User: The target is a DUF3806 domain-containing protein from Cytophagales.

Target sequence: MDRTEKERRKEDFESWITFMPDKIIVLKEALPFEISKNLDYSSSSLDLIERYLLDKYTREDFSKNENKYFLDQLASYLGTTCKRNWQNSFWDIELDDEQQAFFGVPILKIKESPLPPFSPYHTLTALFSRKRGNFLSTILESTKKMLERER

Starting binder: QIIFDIYNFYNEFFKVLFSMTSKEEKEMLKDLIKEYLKELLKEAKEKGDDEGVDEVEAAIIFLEQIDVEDFNKNGKYTGSEFEFLEELYEDE

Modelled complex:
């Protein structure tokens, strides 16, 4: 990636961060009221979203280009929920090492932790392979538990 | 202490995984590695190796959250959403 493109991608990432609250507002308008009224950044709110997605979509349908804005809105909510629950977490983007797993995609990283980078985009598509109904909340709580273990 | 290095694990996991030819083989290998990590976690706990516990738990969490179909042979995420993020930011 040349220097000019890297700088543009960094600016796009900063905009992504800046507009995240607005995208969550749009998400609440896009979801049924029974779900959107309960989007309180909780573990149970992730179960509501996951159940809705598994009921309304296949993985193939969800991955279609027509759903890109909805996916970004969901990623904004999932990422914000995780960041609020994971101590020492921060948003980052890898723009130097093209071999990194999540090169060029917004990720949550956790300072002073061996945990891998977390991509809300990947996690939202992965839920269709697991079809558990609590996949998202399990990730949230398992990571939270590890981070809050006394040392 | 146990013998485990989380950053080496992340670097090598996909290389080993993609020596397999089918999704079923990849998932089976992932499950076998997860079971190995669970045994290693028990060992780290018994030895009081707190860093080992943290690193092995991180590896287990990693294996739980990934779908092998979303990554190529080099371990890079291949979701089409990657292209659309740039497009979304241009609409300001």
């Amino acid at each position: 990636m040349d220097r000019t493109e890297k700088e543009r991608r960094k600016e796009d990432f900063e905009s992504w961060i800046t507009f995240m609250p607005d995208k969550i507002i749009v998400l609440k308008e896009a979801l049924p009221f029974e779900i959107s009224k309960n989007l309180d950044y909780s573990s149970s709110s992730l179960d509501l979203i996951e159940r809705y997605l598994l009921d309304k979509y296949t993985r193939e349908d969800f991955s279609k280009n027509e759903n890109k804005y909805f996916l970004d809105q969901l990623a904004s909510y999932l990422g914000t929920t995780c960041k609020r629950n994971w101590q020492n977490s921060f948003w980052d983007i890898e723009l130097d090492d093209e071999q990194q797993a999540f090169f060029g995609v917004p990720i949550l990283k956790i300072k002073e932790s061996p945990l891998p980078p977390f991509s809300p985009y990947h996690t939202l598509t992965a839920l269709f392979s697991r079809k558990r109904g609590n996949f998202l909340s399990t990730i949230l709580e398992s990571t939270k538990k590890m981070l809050e273990r006394e040392r | 202490q146990i013998i485990f290095d989380i950053y080496n694990f992340y670097n090598e996991f996909f290389k080993v995984l993609f020596s397999m030819t089918s999704k079923e083989e990849k998932e089976m290998l992932k499950d076998l590695i997860k079971e190995y990590l669970k045994e290693l976690l028990k060992e780290a706990k018994e030895k009081g190796d707190d860093e080992g516990v943290d690193e092995v738990e991180a590896a287990i969490i990693f294996l739980e959250q990934i779908d092998v179909e979303d990554f190529n042979k080099n371990g890079k995420y291949t979701g089409s959403e990657f292209e659309f993020l740039e497009e979304l930011y241009e609409d300001e």

Expert: All structures and outcomes here are computed, with each effect inferred by comparing predicted interfaces rather than measured.

User: The first mutant changes binder tyrosine 77 to tryptophan and phenylalanine 84 to tyrosine. Tyr77 packs against the target's Phe102 and His122 and shares a backbone hydrogen bond with Ala101, while Phe84 touches its Asn65 and Lys68. Does this hurt or help?

Expert: It hurts predicted binding badly, leaving no reliable bound arrangement. Both side chains grow, so crowding is plausible, but either could be responsible. The starting design remains the incumbent.

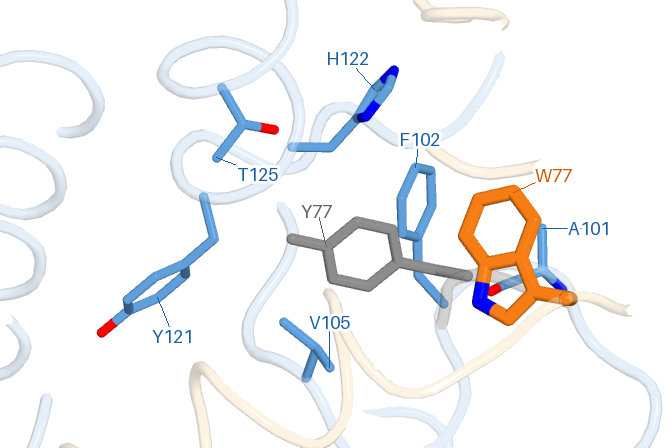
Tyrosine 77 to tryptophan, overlaid on the earlier pose near Ala101, Phe102 and His122, with the old side chain gray, the new one orange and target residues blue. Each close-up shows one of several predicted models, with close polar atoms joined by dashes; the discussion ignores those that don't recur across predictions.

User: Would aspartate 54 to leucine with isoleucine 66 to asparagine damage the interface? Asp54 touches the target's Met146 and forms salt bridges with Arg149 and Arg151. Ile66's backbone hydrogen-bonds to target Arg130.

Expert: Yes, binding likely suffers greatly, and no dependable complex emerges. Leucine cannot form those salt bridges, and asparagine makes a hydrophobic position polar. Either might explain it. The incumbent stays.

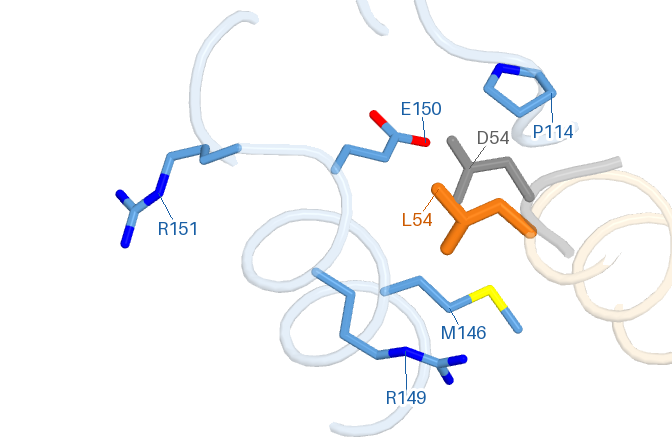
Aspartate 54 to leucine, near the target's Met146, Arg149 and Arg151.

User: Give me a call on glutamate 64 to serine with glutamate 81 to glutamine: keep, cut or indifferent? Glu64's backbone bonds to target Arg130, and Glu81 rests against target Leu71.

Expert: Indifferent; predicted binding is about flat, so neither carries forward. Ser64 keeps the backbone bond, and Gln81 touches the target's Leu71 and Tyr121. Neither charge seems essential in this design.

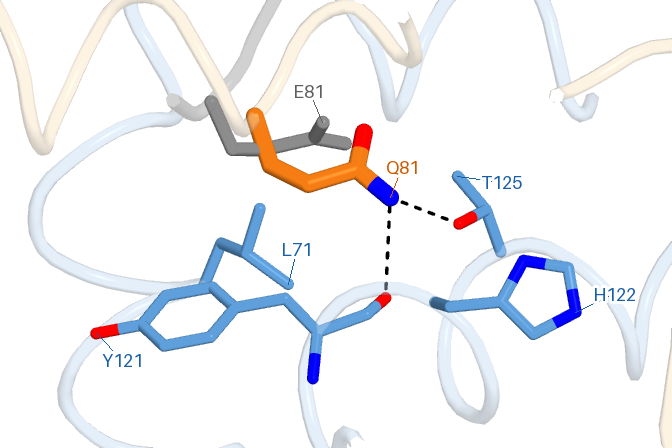
Glutamate 81 to glutamine, near the target's Leu71 and Tyr121.

User: Suppose the incumbent acquires tyrosine 7 to leucine and phenylalanine 62 to isoleucine. Tyr7 grazes the target's Ser113 and Pro114, and Phe62 lies against its Pro116. Which way does binding move?

Expert: Sharply downward, most likely, with no trustworthy placement on the target. Aromatic rings stack well on proline, so I suspect the loss of Phe62, though the pair leaves that unproven. Both are dropped.

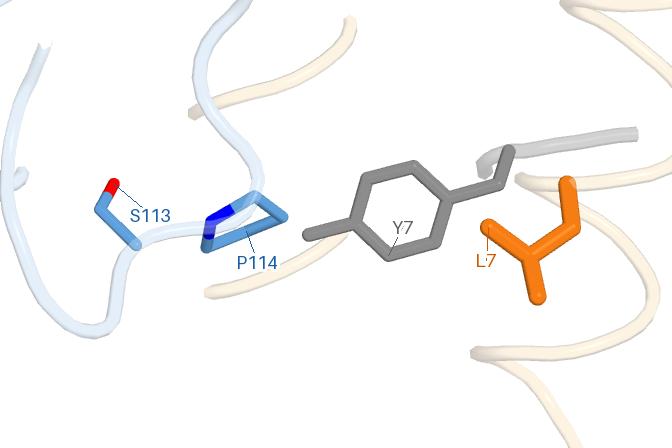
Tyrosine 7 to leucine, overlaid on the earlier pose beside the target's Ser113 and Pro114.

User: If we swap isoleucine 66 to leucine and phenylalanine 82 to glutamine, does the binder hold on differently? Ile66 has its backbone bond to target Arg130, and Phe82 covers the target's Gly104 and Val105.

Expert: Yes, it is predicted to lose some hold, so the incumbent stands. Leu66 retains the bond, while Gln82 only brushes the target's Phe103 and Val105. Thinner packing there may contribute, but the two effects aren't separated.

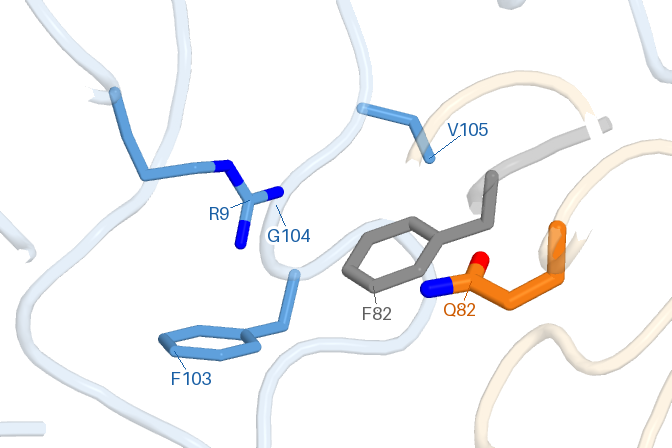
Phenylalanine 82 to glutamine, near the target's Phe103, Gly104 and Val105.

User: Say whether glutamate 87 to asparagine with aspartate 91 to glutamate hurts or helps. Glu87 forms a salt bridge with target Lys68, and Asp91 hydrogen-bonds to target Tyr69.

Expert: Neither, in the prediction, and the incumbent is unchanged. Asn87 has no lasting contact, but Glu91 takes over the bridge to Lys68, which may offset the loss.

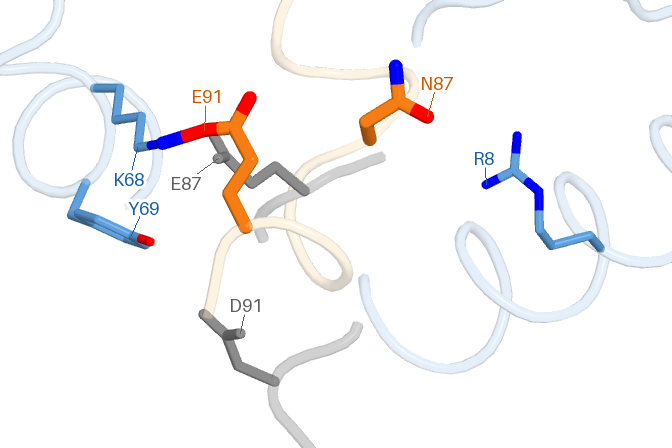
Glutamate 87 to asparagine and aspartate 91 to glutamate, near the target's Lys68 and Tyr69.

User: Can you tell me whether isoleucine 66 to leucine alone damages the interface? Again, Ile66 bonds to target Arg130 through its backbone.

Expert: Yes, binding likely suffers, so Ile66 stays. The bond survives, and the contacts don't explain the decline. Isoleucine's branching near the backbone may help shape this binder loop. The earlier pair's decline therefore need not come from Gln82.

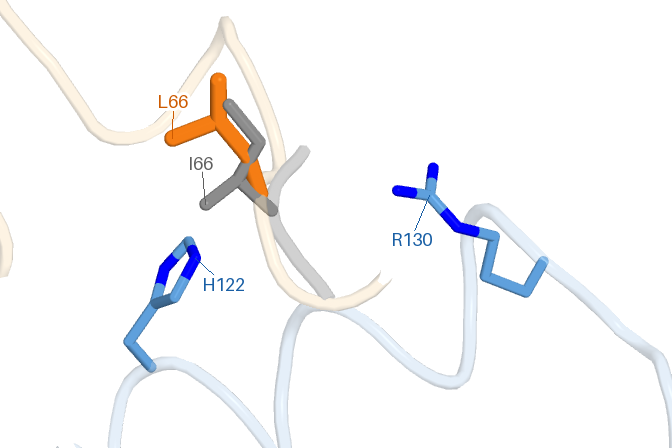
Isoleucine 66 to leucine, near the target's His122 and Arg130.

User: What's your call on phenylalanine 84 to isoleucine with leucine 88 to valine? Phe84 touches the target's Asn65 and Lys68, and Leu88 its Tyr69 and Asp72.

Expert: Keep; predicted binding improves, making this the incumbent. Ile84 meets the target's Lys68 and Tyr121, and Val88 retains both of leucine's partners. Binder Lys76 also gains a hydrogen bond to the backbone of target Glu98. Smaller hydrophobic side chains may let the binder's last helix settle better, though the credit belongs to the pair.

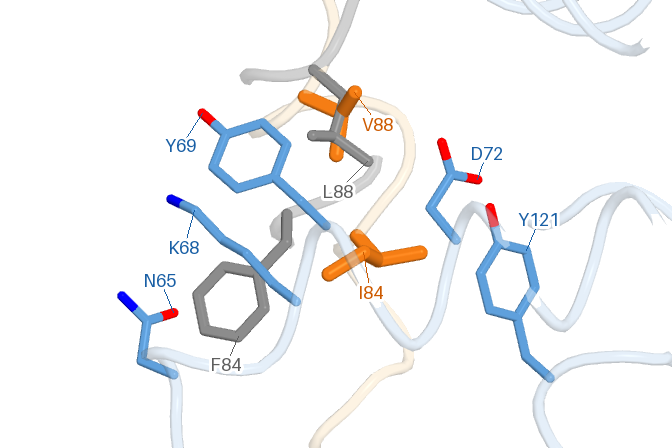
Phenylalanine 84 to isoleucine and leucine 88 to valine, near the target's Lys68, Tyr69, Asp72 and Tyr121.

User: Where would binding go if the incumbent acquired tyrosine 77 to arginine? Tyr77 sits against the target's Phe102 and His122, with a backbone bond to Ala101.

Expert: Far downward, most likely, so it is discarded. Arg77 keeps only His122. The binder's first helix gains contacts, but its Ala58 and Ile61 lose packing on the target's Pro114, Leu115 and Met146. Tyrosine's ring appears to anchor the whole arrangement in a way flexible, charged arginine cannot.

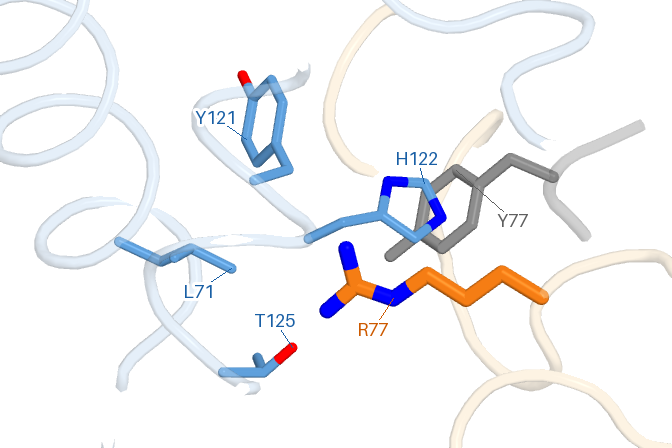
Tyrosine 77 to arginine, with the old binder overlaid on the new pose near the target's Tyr121, His122 and Thr125.

User: Does the grip change with phenylalanine 82 to arginine and tyrosine 89 to methionine? Phe82 now touches target Val105. Tyr89 contacts the target's Ser15 and Trp16 and hydrogen-bonds to Lys23.

Expert: Yes, it is expected to hold on better, and becomes the incumbent. Arg82 keeps Val105 and hydrogen-bonds to the backbone of target Phe103. Met89 nestles among the target's Asp12, Phe13, Trp16 and Pro106, a largely hydrophobic patch that may suit its flexibility. Binder Glu81 gains bonds to the target's Arg59 and Ser63, although binder Glu64 and Glu86 lose salt bridges. Either mutation could drive the gain.

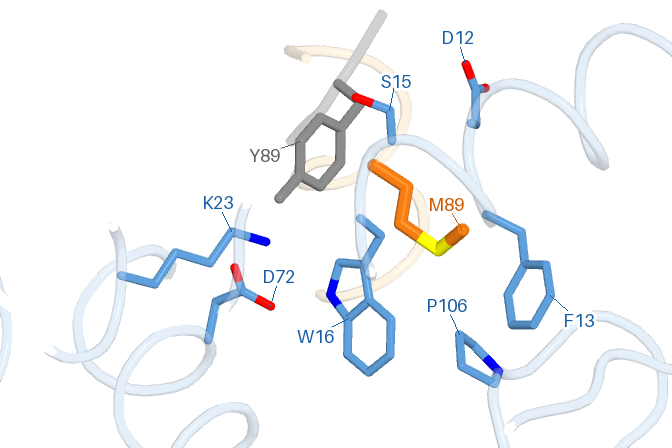
Tyrosine 89 to methionine, near the target's Asp12, Phe13, Trp16 and Pro106.

User: Does glycine 79 to serine hurt or help? Gly79, in a binder loop, has no consistent target contact.

Expert: It helps predicted binding, giving a new incumbent. Ser79 only skims target Arg59, and binder Glu57 gains packing on target Met146. These contacts explain little; serine may steady the loop by allowing fewer backbone shapes.

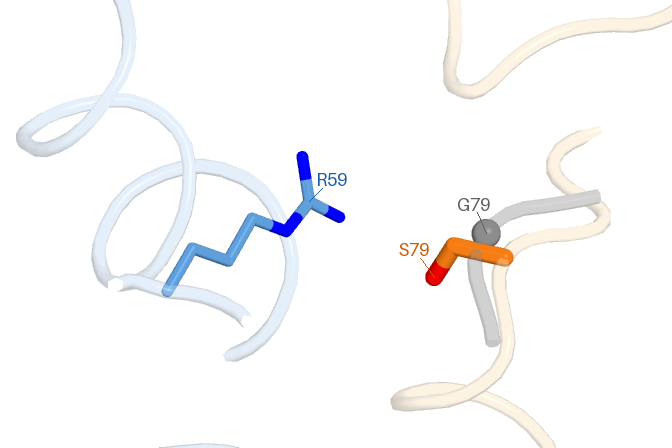
Glycine 79 to serine, beside the target's Arg59.

User: Would aspartate 50 to glutamine with phenylalanine 62 to tyrosine harm the interface? Asp50 has no regular partner on the target, and Phe62 packs against its Pro116.

Expert: Yes, binding likely weakens, and both are dropped. Gln50 grazes target Arg149 and Tyr62 still meets Pro116, while binder Glu57 loses target Met146. The added hydroxyl may fit poorly, or removing a negative charge near Arg149 may cost something.

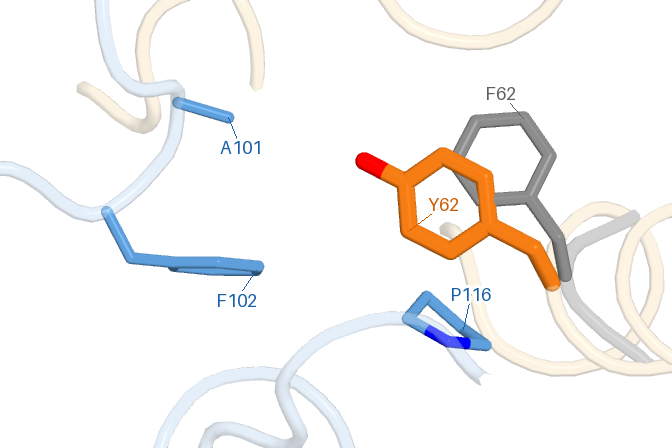
Phenylalanine 62 to tyrosine, near the target's Ala101, Phe102 and Pro116.

User: Keep, cut or indifferent on tyrosine 7 to asparagine? Tyr7 lightly touches the target's Ser113 and Pro114.

Expert: Indifferent; computed binding is roughly level, so the incumbent remains. Asn7 makes no persistent contact, suggesting the ring adds little. That strengthens the suspicion of Ile62 in the earlier pair, though leucine at position 7 is never tested alone.

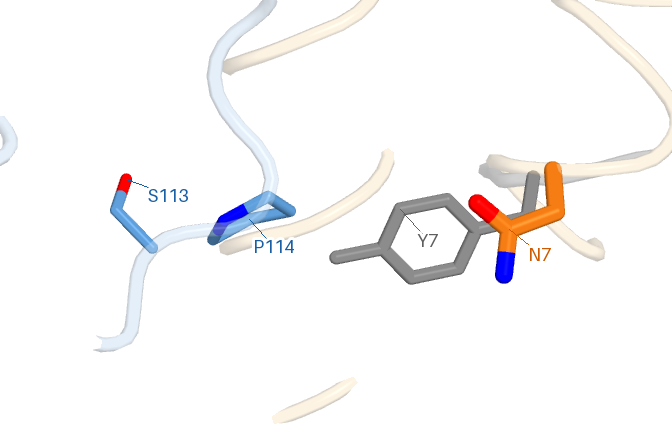
Tyrosine 7 to asparagine, beside the target's Ser113 and Pro114.

User: Imagine the incumbent with aspartate 70 to arginine. Asp70 forms a salt bridge with target Arg59 and touches target His122. Which direction does binding take?

Expert: Steeply downward, most likely, with no convincing bound structure. A long, positive side chain facing Arg59 probably turns attraction into repulsion and crowds the site. Asp70 stays.

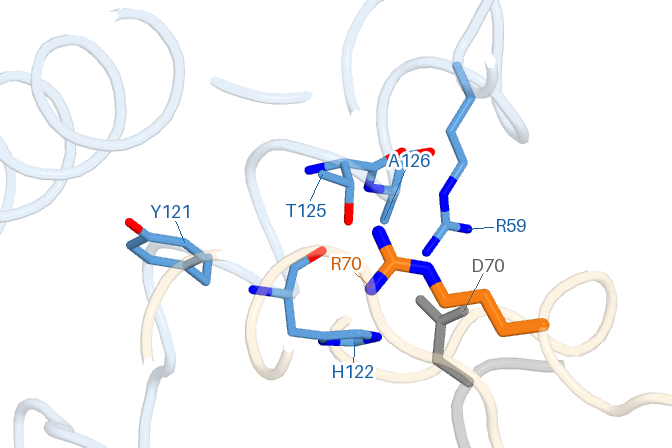
Aspartate 70 to arginine, overlaid on the earlier pose near the target's Arg59 and His122.

User: Does it hold differently with tyrosine 7 to glutamate and glutamate 81 to glycine? Tyr7 brushes the target's Ser113 and Pro114. Glu81 now bridges to target Arg59, hydrogen-bonds to Ser63 and packs against Ser63 and Thr125.

Expert: Yes, its modelled hold weakens, and the incumbent stands. Glu7 finds no stable partner, Gly81 just grazes target Tyr121, and binder Glu57 and Ile61 lose target Met146. Gly81 is the likelier cause, since it removes those bonds and can destabilize a helix, but it isn't isolated. The tolerated Gln81 kept a full side chain and predates those bonds.

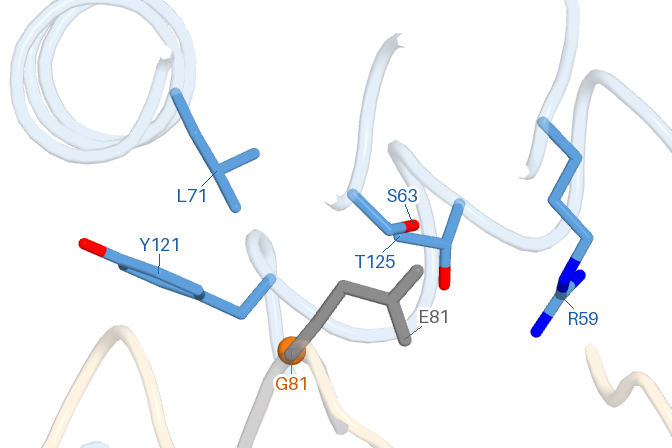
Glutamate 81 to glycine, near the target's Arg59, Ser63 and Thr125.

User: Which design is best overall, and what does this target want?

Expert: The incumbent, carrying Ser79, Arg82, Ile84, Val88 and Met89, is predicted to bind far better than the start, with a confidently modelled interface.

Final binder: QIIFDIYNFYNEFFKVLFSMTSKEEKEMLKDLIKEYLKELLKEAKEKGDDEGVDEVEAAIIFLEQIDVEDFNKNGKYTSSEREILEEVMEDE

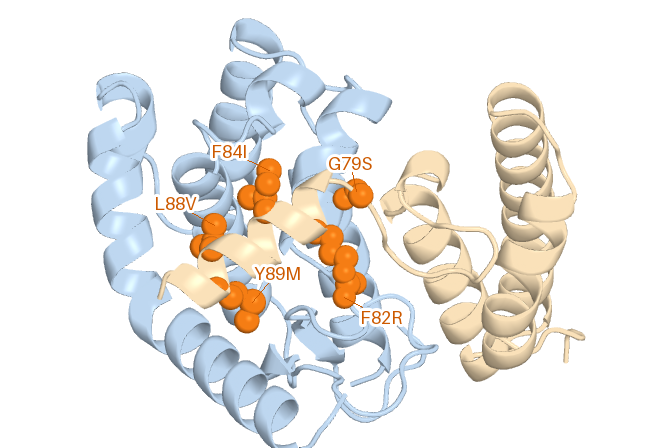
The final complex, with the target pale blue, the binder pale orange and side chains that differ from the start as orange spheres.

The predictions favor a binder loop with Tyr77 against the target's Phe102 and His122, acidic Asp70 facing its Arg59, isoleucine at 66 and serine at 79. In the preceding helix, they retain Phe62 on target Pro116 and Asp54 by target Arg149, although both are only tested in pairs. Binder Ala58 and Ile61, never varied, supply hydrophobic packing on the target's Leu115 and Met146.

Along the last helix, the predictions favor compact hydrophobic Ile84 and Val88 together near the target's Lys68 and Tyr69. They also favor pairing Arg82, bonded to the target's Phe103 backbone, with flexible Met89 against its Trp16 patch. Glu81 and acids at 87 or 91 complement the target's Arg59 and Lys68.

They argue against arginine at binder position 70 or 77 and leucine at 66, and more tentatively against replacing Phe62, enlarging 77 and 84 together, or putting glycine at 81.